Interviewer: How does an antibody grip a surface where charged side chains sit among polar backbone groups and oily patches? That is the problem posed by Hfq, a bacterial RNA chaperone.

The target sequence: MVKTKINIQDQYLNNVRREKAQVSVRLVSGVDLEGSLKAFDNFCVVLKSGDTYHLLYKHAIESVRPFTPLKKFEAIYENF

The starting heavy and light variable domains: VH: EVQLVQSGGGLVKPGGSLRLSCAASGITIRGAYMSWVRQAPGKGLEWVSVIQSIGSTYYADSVKGRFTISRDNSKNTLYLQMNSLRAEDTAVYYCARRNGLHYPGVLGFYWGQGTLVTVSS VL: DIQMTQSPSSLSASVGDRVTITCRASQSIKGIFNWYQQKPGKAPKLLIYATSNLQSGVPSRFSGSGSETEFTLTISSLHPDDFATYYCQQYDASFRWTFGQGTKVEIK

Modelled complex:
Amino acid sequence: MVKTKINIQDQYLNNVRREKAQVSVRLVSGVDLEGSLKAFDNFCVVLKSGDTYHLLYKHAIESVRPFTPLKKFEAIYENF
Amino acid sequence: EVQLVQSGGGLVKPGGSLRLSCAASGITIRGAYMSWVRQAPGKGLEWVSVIQSIGSTYYADSVKGRFTISRDNSKNTLYLQMNSLRAEDTAVYYCARRNGLHYPGVLGFYWGQGTLVTVSS
Amino acid sequence: DIQMTQSPSSLSASVGDRVTITCRASQSIKGIFNWYQQKPGKAPKLLIYATSNLQSGVPSRFSGSGSETEFTLTISSLHPDDFATYYCQQYDASFRWTFGQGTKVEIK
Repeated sequence: MVKTKINIQDQYLNNVRREKAQVSVRLVSGVDLEGSLKAFDNFCVVLKSGDTYHLLYKHAIESVRPFTPLKKFEAIYENF
Repeated sequence: EVQLVQSGGGLVKPGGSLRLSCAASGITIRGAYMSWVRQAPGKGLEWVSVIQSIGSTYYADSVKGRFTISRDNSKNTLYLQMNSLRAEDTAVYYCARRNGLHYPGVLGFYWGQGTLVTVSS
Repeated sequence: DIQMTQSPSSLSASVGDRVTITCRASQSIKGIFNWYQQKPGKAPKLLIYATSNLQSGVPSRFSGSGSETEFTLTISSLHPDDFATYYCQQYDASFRWTFGQGTKVEIK
């Protein structure tokens, strides 16, 4: 059965992609990667860093931080 | 105390080679974003090269194919190997290190003192 | 590539003056926009990062603002220590970084 509740992860990542925001991804190893979010699914994120596409497994991601605040997500955040 | 101490500059003929060094103390360079930035006499700042935390390297078009950024973690030292030097490469070269924080785009919190490279006949 | 044009290229001002420096980008900035201060014979010093955030130890008389293609650095009341050259800089995840040509602030 597919989960149908609001998924904060999916909303956040969709807004990153929609706004074409650049992000800093911190891996649990302590490594930082910077890039543009190109795709994601339930398990993976594709990040373009420079000219290289990285397939990142979500379980290895500690955080995703946009270079500048997401405009659409901030507006929704103010109503919580 | 964090210091980036540079060496290896000097006078060199066109077509020659030079290796710049940037030795860090008080902070490790392993896994750090580090850059070279140059400044021609009387001119502004120009980014030259970066080495990322995973070792990937990028270069300005004006130096690509001629310059190589690298680091030696055992010596805590960043290098810039400059080959096929031209008169327009004459500049003060700075090494710079990011603070290791999650704020991307900050060129450098820590800077070396600068090293003059003069390319002249 | 994004070209960054600062205006003015130089200015003369007195202690206490309000100074505004503008940096215009050839394309909308999607990455990070910073300001640096440089004094003769010295390495650059970060003043403002990500448009408007003051670096630790930078006096509150410095401020930054802007978006897309136009960014400003303002010194609300010029101090003797502020006579220097100022550079804008952009950075993005294509790892192509550019600086403006600089603005020299001189004592009148």

Designer: It has to replace the water around polar groups while fitting against the nonpolar ones. All structures and outcomes here are model predictions, and real binding may differ. Numbering is sequential along each chain, and each design is compared with the best so far, the reference.

Interviewer: What does heavy G108E do?

Designer: It is expected to give a stronger binder and becomes the reference. Neither side chain at this CDR-H3 position holds a target contact, so the benefit is presumably indirect. Elsewhere, heavy Tyr58 moves its hydrogen bond from the backbone of Hfq's Ser49 to that of Asp51.

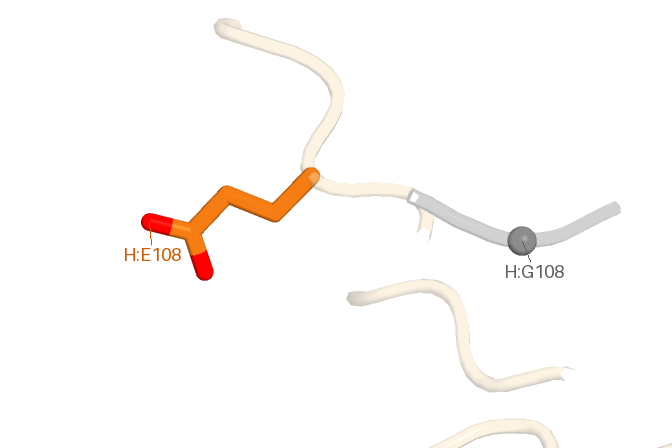
Heavy G108E, with the old residue gray and the new orange; target residues, blue in these close-ups, are too distant to appear. These views use one predicted model apiece and draw its polar contacts as dashes; the description keeps to bonds found in a majority of the models.

Interviewer: And heavy H102E with light K30Y and A93W?

Designer: A far weaker binder is expected, with no reliable placement on Hfq. In the reference, heavy His102 contacts the target's Arg26 and Arg65, light Lys30 lies against Gln22, and light Ala93 nestles by Gln22 and Gly35. Any of the swaps could be responsible.

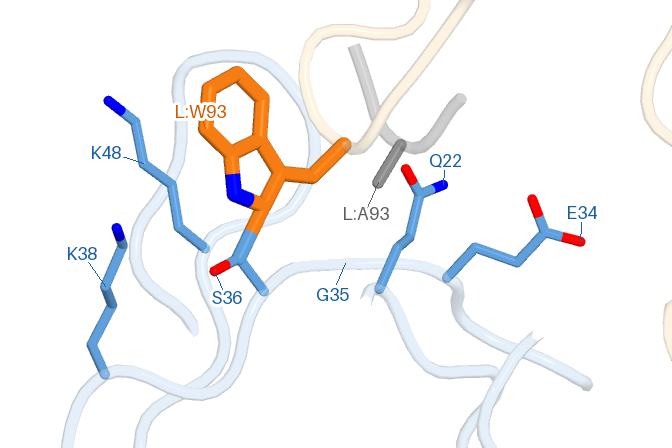
Light A93W with target Gln22, Glu34, Gly35 and Ser36.

Interviewer: What about heavy Y58F with light D92L?

Designer: This is expected to bind far more weakly, and its pose is uncertain. Phenylalanine lacks the hydroxyl that heavy Tyr58, in CDR-H2, offers the backbone of target Asp51. Light Asp92 only grazes Hfq, but its replacement may matter too.

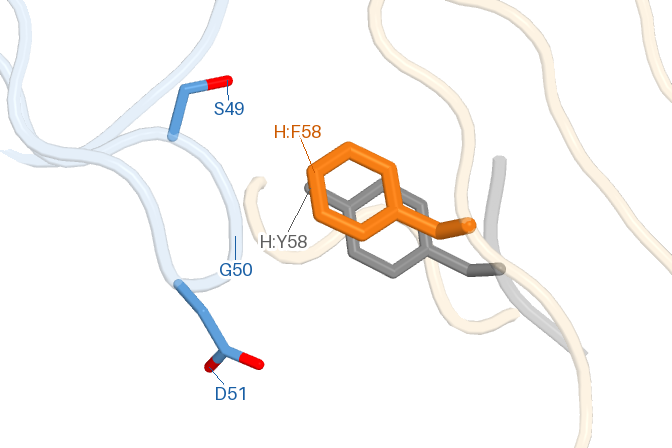
Heavy Y58F with target Ser49, Gly50 and Asp51.

Interviewer: Suppose we pair heavy Y33T with light A93I.

Designer: The pair is expected to make a weaker binder. In CDR-H1, threonine loses the tyrosine's packing on Hfq's Glu34. Light Ile93 touches more of the target but loses alanine's backbone hydrogen bond with Gly50, and heavy Tyr58 also lets go of that loop.

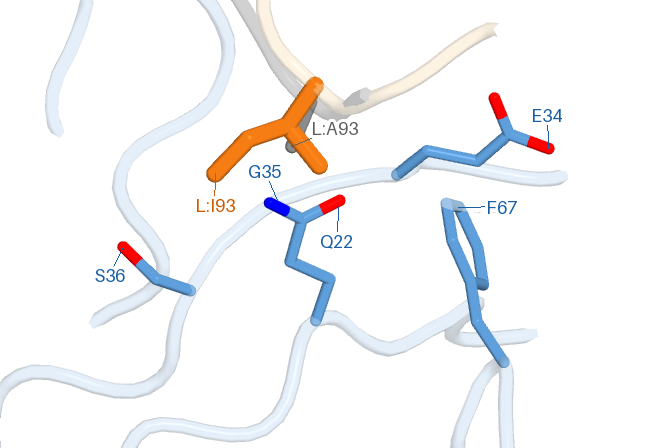
Light A93I with target Gln22, Gly35, Ser36 and Phe67.

Interviewer: How do heavy S53N and L101V fare?

Designer: They are expected to yield a stronger binder, and both join the reference. Heavy Asn53 keeps serine's hydrogen bond to the backbone of target Asp32. Heavy Val101, in CDR-H3, still packs on Phe67 and adds a backbone hydrogen bond to Glu34, perhaps because the smaller side chain lets the loop settle closer. Neither swap can take sole credit.

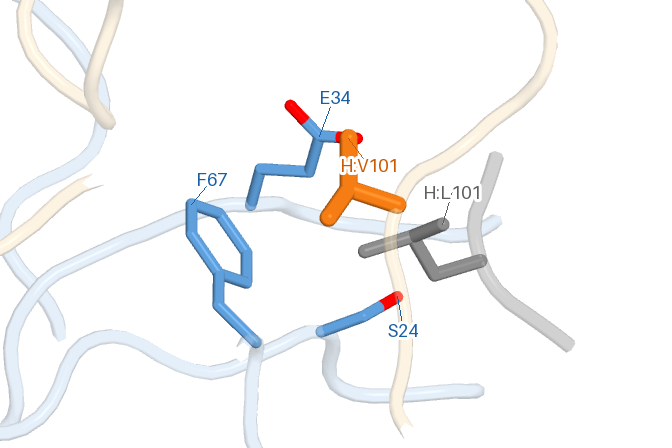
Heavy L101V with target Ser24, Glu34 and Phe67.

Interviewer: What happens with heavy I54L?

Designer: Predicted binding is about the same, so the reference stays. This CDR-H2 residue trades packing on Hfq's Leu33 for packing on Val31, one oily contact for another.

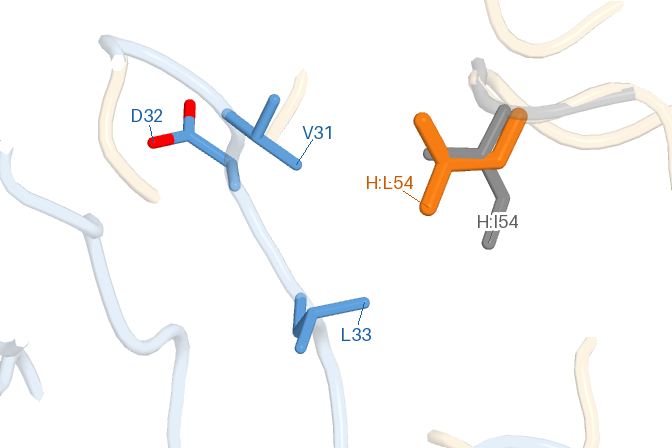
Heavy I54L with target Val31, Asp32 and Leu33.

Interviewer: And light G31S?

Designer: We expect a weaker binder. Both residues only brush the target from CDR-L1, but neighboring light Lys30 loses its hydrogen bond to the backbone of Hfq's Glu19 and approaches the like-charged Lys71. That may outweigh a new salt bridge between light Glu68 and the same lysine.

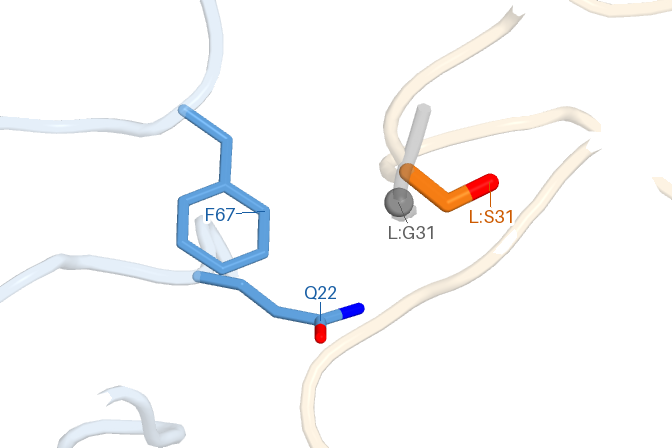
Light G31S with target Gln22 and Phe67.

Interviewer: What comes of heavy R98H with light K30N?

Designer: The design is expected to be a far weaker binder, and the model cannot place it confidently. Histidine, shorter and mostly neutral, is a poor substitute in heavy Arg98's salt bridge with target Glu34. Asparagine may likewise fall short of the Glu19 backbone that light Lys30 reaches.

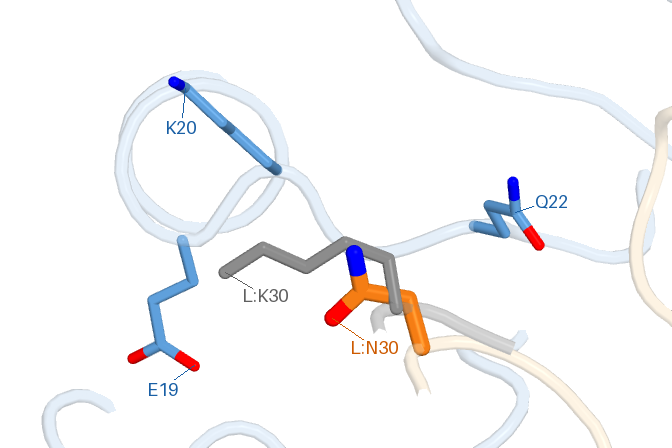
Light K30N with target Glu19, Lys20 and Gln22.

Interviewer: And light N53Y with R96K?

Designer: A weaker binder is the expectation. Light position 53 stays off the interface, while in CDR-L3, Lys96 loses arginine's salt bridge with Hfq's Asp51. Charge alone may be insufficient without arginine's reach and broad guanidinium group. Heavy Val101 also loses its hold on target Glu34 and Phe67.

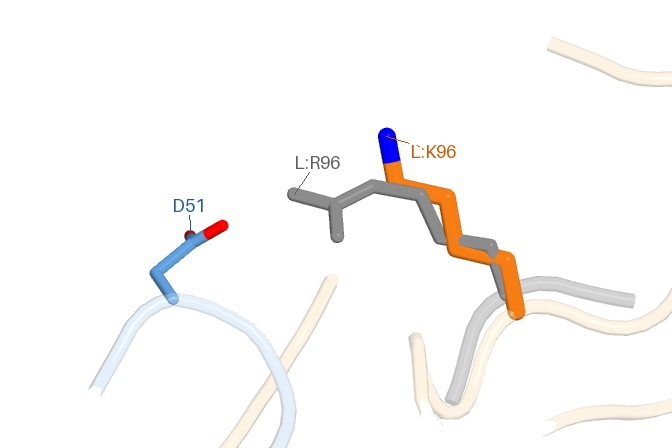
Light R96K with target Asp51.

Interviewer: What does light A93Y do alone?

Designer: It is expected to make a far weaker binder. Tyrosine keeps the backbone hydrogen bonds to target Gln22 and Gly50 and adds packing on Ser36 and Lys48, so the contacts don't explain the drop. The ring may be awkward to accommodate where CDR-L3 runs so close to Hfq.

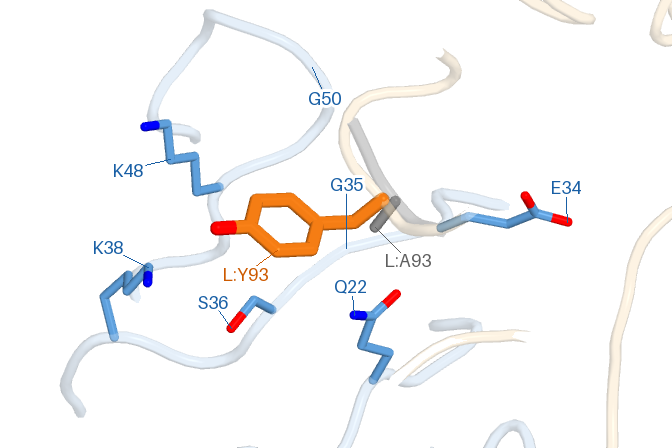
Light A93Y with target Gln22, Gly35, Ser36, Lys48 and Gly50.

Interviewer: How about heavy A32S, Q52N and Y103T together?

Designer: This is expected to be a stronger binder, and all three enter the reference. Heavy Ser32 and Asn52 make no lasting target contact, and Thr103 gives up tyrosine's contacts with Hfq's Pro66 and Pro69, just skimming Arg65. However, heavy Val101 now packs on target Ser24, and heavy His102 hydrogen-bonds to that serine's side chain and backbone. CDR-H3 seems to seat better, though no single swap is isolated.

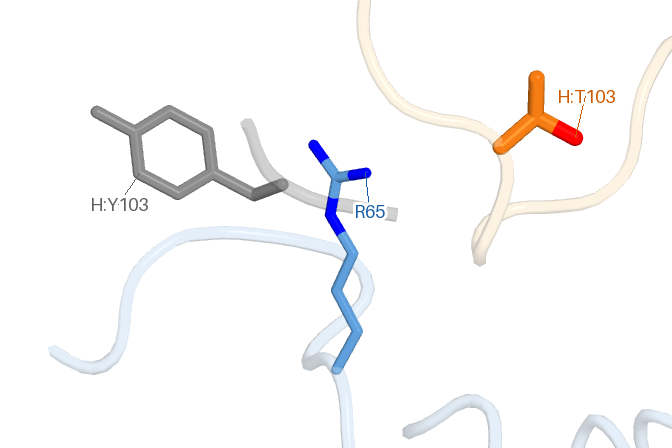
Heavy Y103T with target Arg65, the old binder overlaid on the new pose.

Interviewer: What of light K30R, I32V and F95P?

Designer: Expect a far weaker binder. Light Arg30 keeps the bond to target Glu19, but Val32 hardly reaches Phe67, where isoleucine packs. Pro95 abandons phenylalanine's contacts with Hfq's Glu34, Ser49 and Gly50, and light Ala93 loses its bond with Gly50. Lost packing and a reshaped CDR-L3 could both contribute.

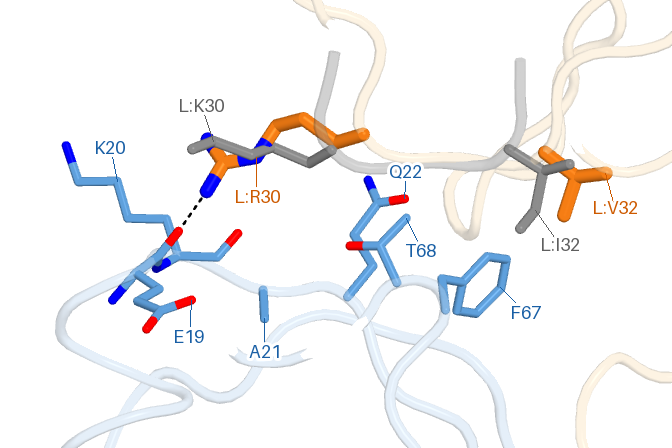
Light K30R and I32V with target Glu19, Lys20, Gln22 and Phe67.

Interviewer: And heavy N53G?

Designer: The prediction is a far weaker binder. Glycine loses the hydrogen bond that both serine and asparagine make to the backbone of Hfq's Asp32, and it may loosen CDR-H2. Heavy Gly31 bonds to Asp32 instead, but heavy Tyr33 and Val101 lose their existing hydrogen bonds to target Glu34.

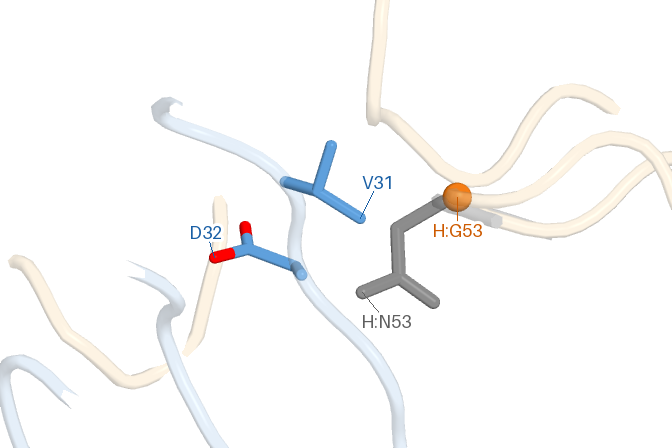
Heavy N53G with target Val31 and Asp32, the old binder overlaid on the new pose.

Interviewer: Where do heavy G100I and light D92S lead?

Designer: To what is expected to be a far weaker binder. Light position 92 remains at the fringe. Heavy Ile100 presses an oily group against target Asp32 and Glu34, while heavy Val101 loses Ser24 and heavy His102 loses Val25 and Val64. The added bulk plausibly displaces CDR-H3, although the light swap cannot be excluded.

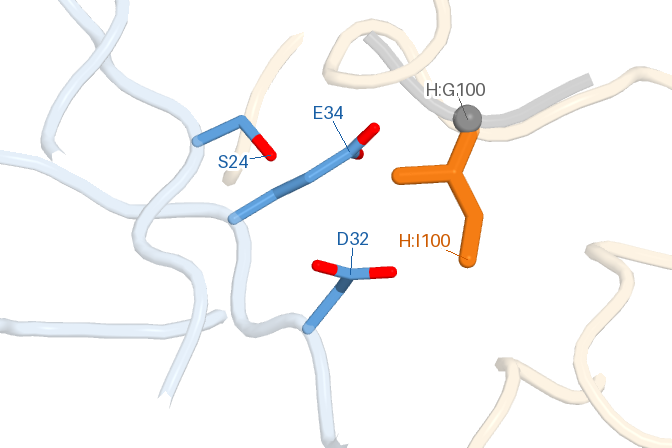
Heavy G100I with target Ser24, Asp32 and Glu34.

Interviewer: What about heavy Y33W with light F95W?

Designer: These are expected to produce a weaker binder. Heavy Trp33 still packs on Hfq's Glu34 but loses tyrosine's hydrogen bond to it. Light Trp95 gains a bond to target Ser49 yet stops packing on Glu34. Both larger rings seem to serve that glutamate less well.

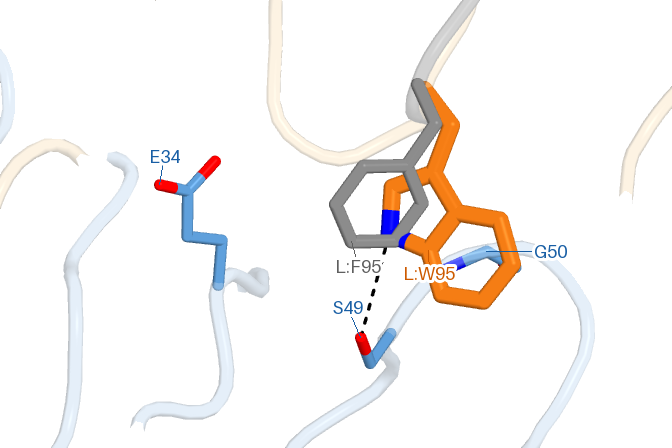
Light F95W with target Glu34, Ser49 and Gly50.

Interviewer: And heavy V101N with light A93Y?

Designer: Binding is expected to be weaker. Heavy Asn101 adds a hydrogen bond to target Glu34 but loses valine's packing on Ser24, and light Tyr93 again extends to Ser36 and Lys48. Given its earlier result, the tyrosine is the natural suspect, leaving asparagine's effect unclear.

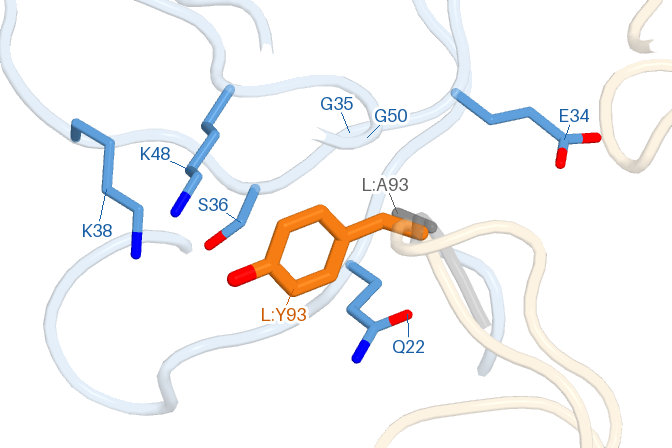
Light A93Y with target Gln22, Gly35, Ser36 and Lys48.

Interviewer: How does heavy Y33D turn out?

Designer: It is expected to be a weaker binder. Tyrosine's packing and hydrogen bond give way to a negative charge beside Hfq's Glu34, and the carboxylates probably repel.

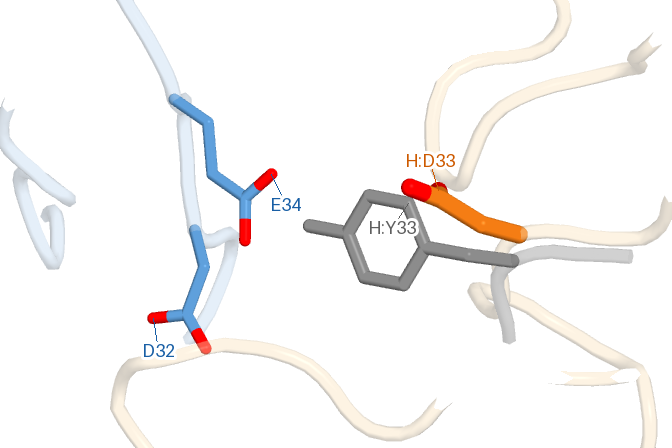
Heavy Y33D with target Asp32 and Glu34.

Interviewer: And heavy I54T?

Designer: Predicted binding is essentially unchanged, and isoleucine stays. Threonine only brushes target Val31, Asp32 and Leu33, suggesting that the packing on Leu33 contributes little.

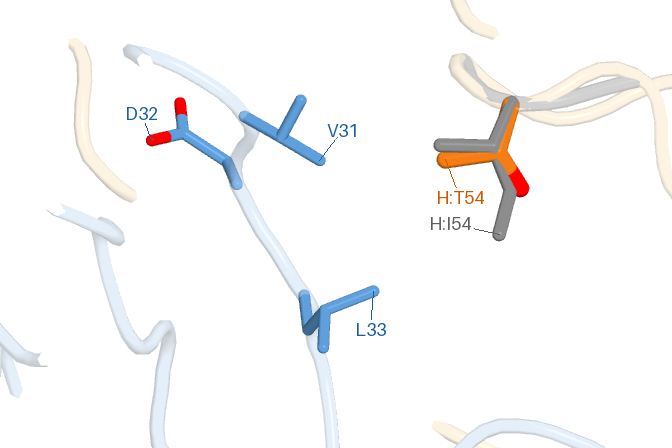
Heavy I54T with target Val31, Asp32 and Leu33.

Interviewer: Which design is best overall?

Designer: The one carrying heavy A32S, Q52N, S53N, L101V, Y103T and G108E, with the light chain unchanged. It is expected to be a far stronger binder than the start, and its interface is modelled with confidence.

Its sequences: VH: EVQLVQSGGGLVKPGGSLRLSCAASGITIRGSYMSWVRQAPGKGLEWVSVINNIGSTYYADSVKGRFTISRDNSKNTLYLQMNSLRAEDTAVYYCARRNGVHTPGVLEFYWGQGTLVTVSS VL: DIQMTQSPSSLSASVGDRVTITCRASQSIKGIFNWYQQKPGKAPKLLIYATSNLQSGVPSRFSGSGSETEFTLTISSLHPDDFATYYCQQYDASFRWTFGQGTKVEIK

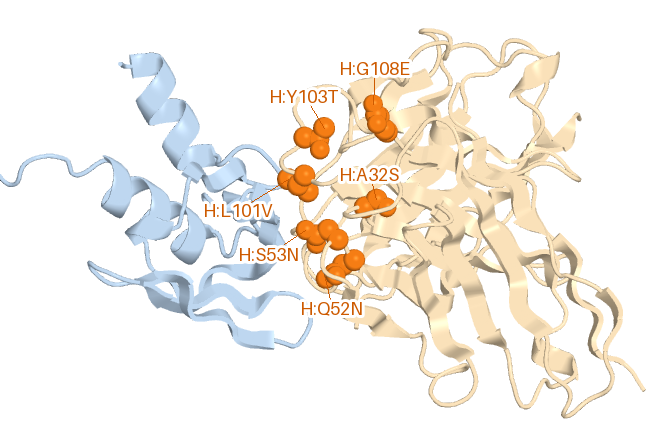
The final complex, target pale blue and binder pale orange, with side chains that differ from the start as orange spheres.

Interviewer: So what does Hfq want from a binder?

Designer: The predictions favor surrounding its Glu34 with a salt bridge from heavy Arg98, a hydroxyl and ring from heavy Tyr33, a backbone bond from heavy Val101 and packing from light Phe95. They favor a hydrogen-bonding side chain at heavy 53 for the backbone of target Asp32, and heavy His102 against Ser24. Hfq's Phe67 takes aliphatic partners, heavy Val101 and light Ile32. Its loop at Gly50 and Asp51 is held by heavy Tyr58, light Arg96 and the backbone of a small light Ala93, while light Lys30 reaches Glu19.

Heavy 54 is tolerant. Single swaps argue against an acid at heavy 33, glycine at heavy 53, serine at light 31 and tyrosine at light 93. Combined swaps suggest, less firmly, avoiding bulk at heavy 100 and keeping both salt-bridging arginines. Throughout, the predictions appear to favor well-seated loops over larger side chains that merely touch more of Hfq.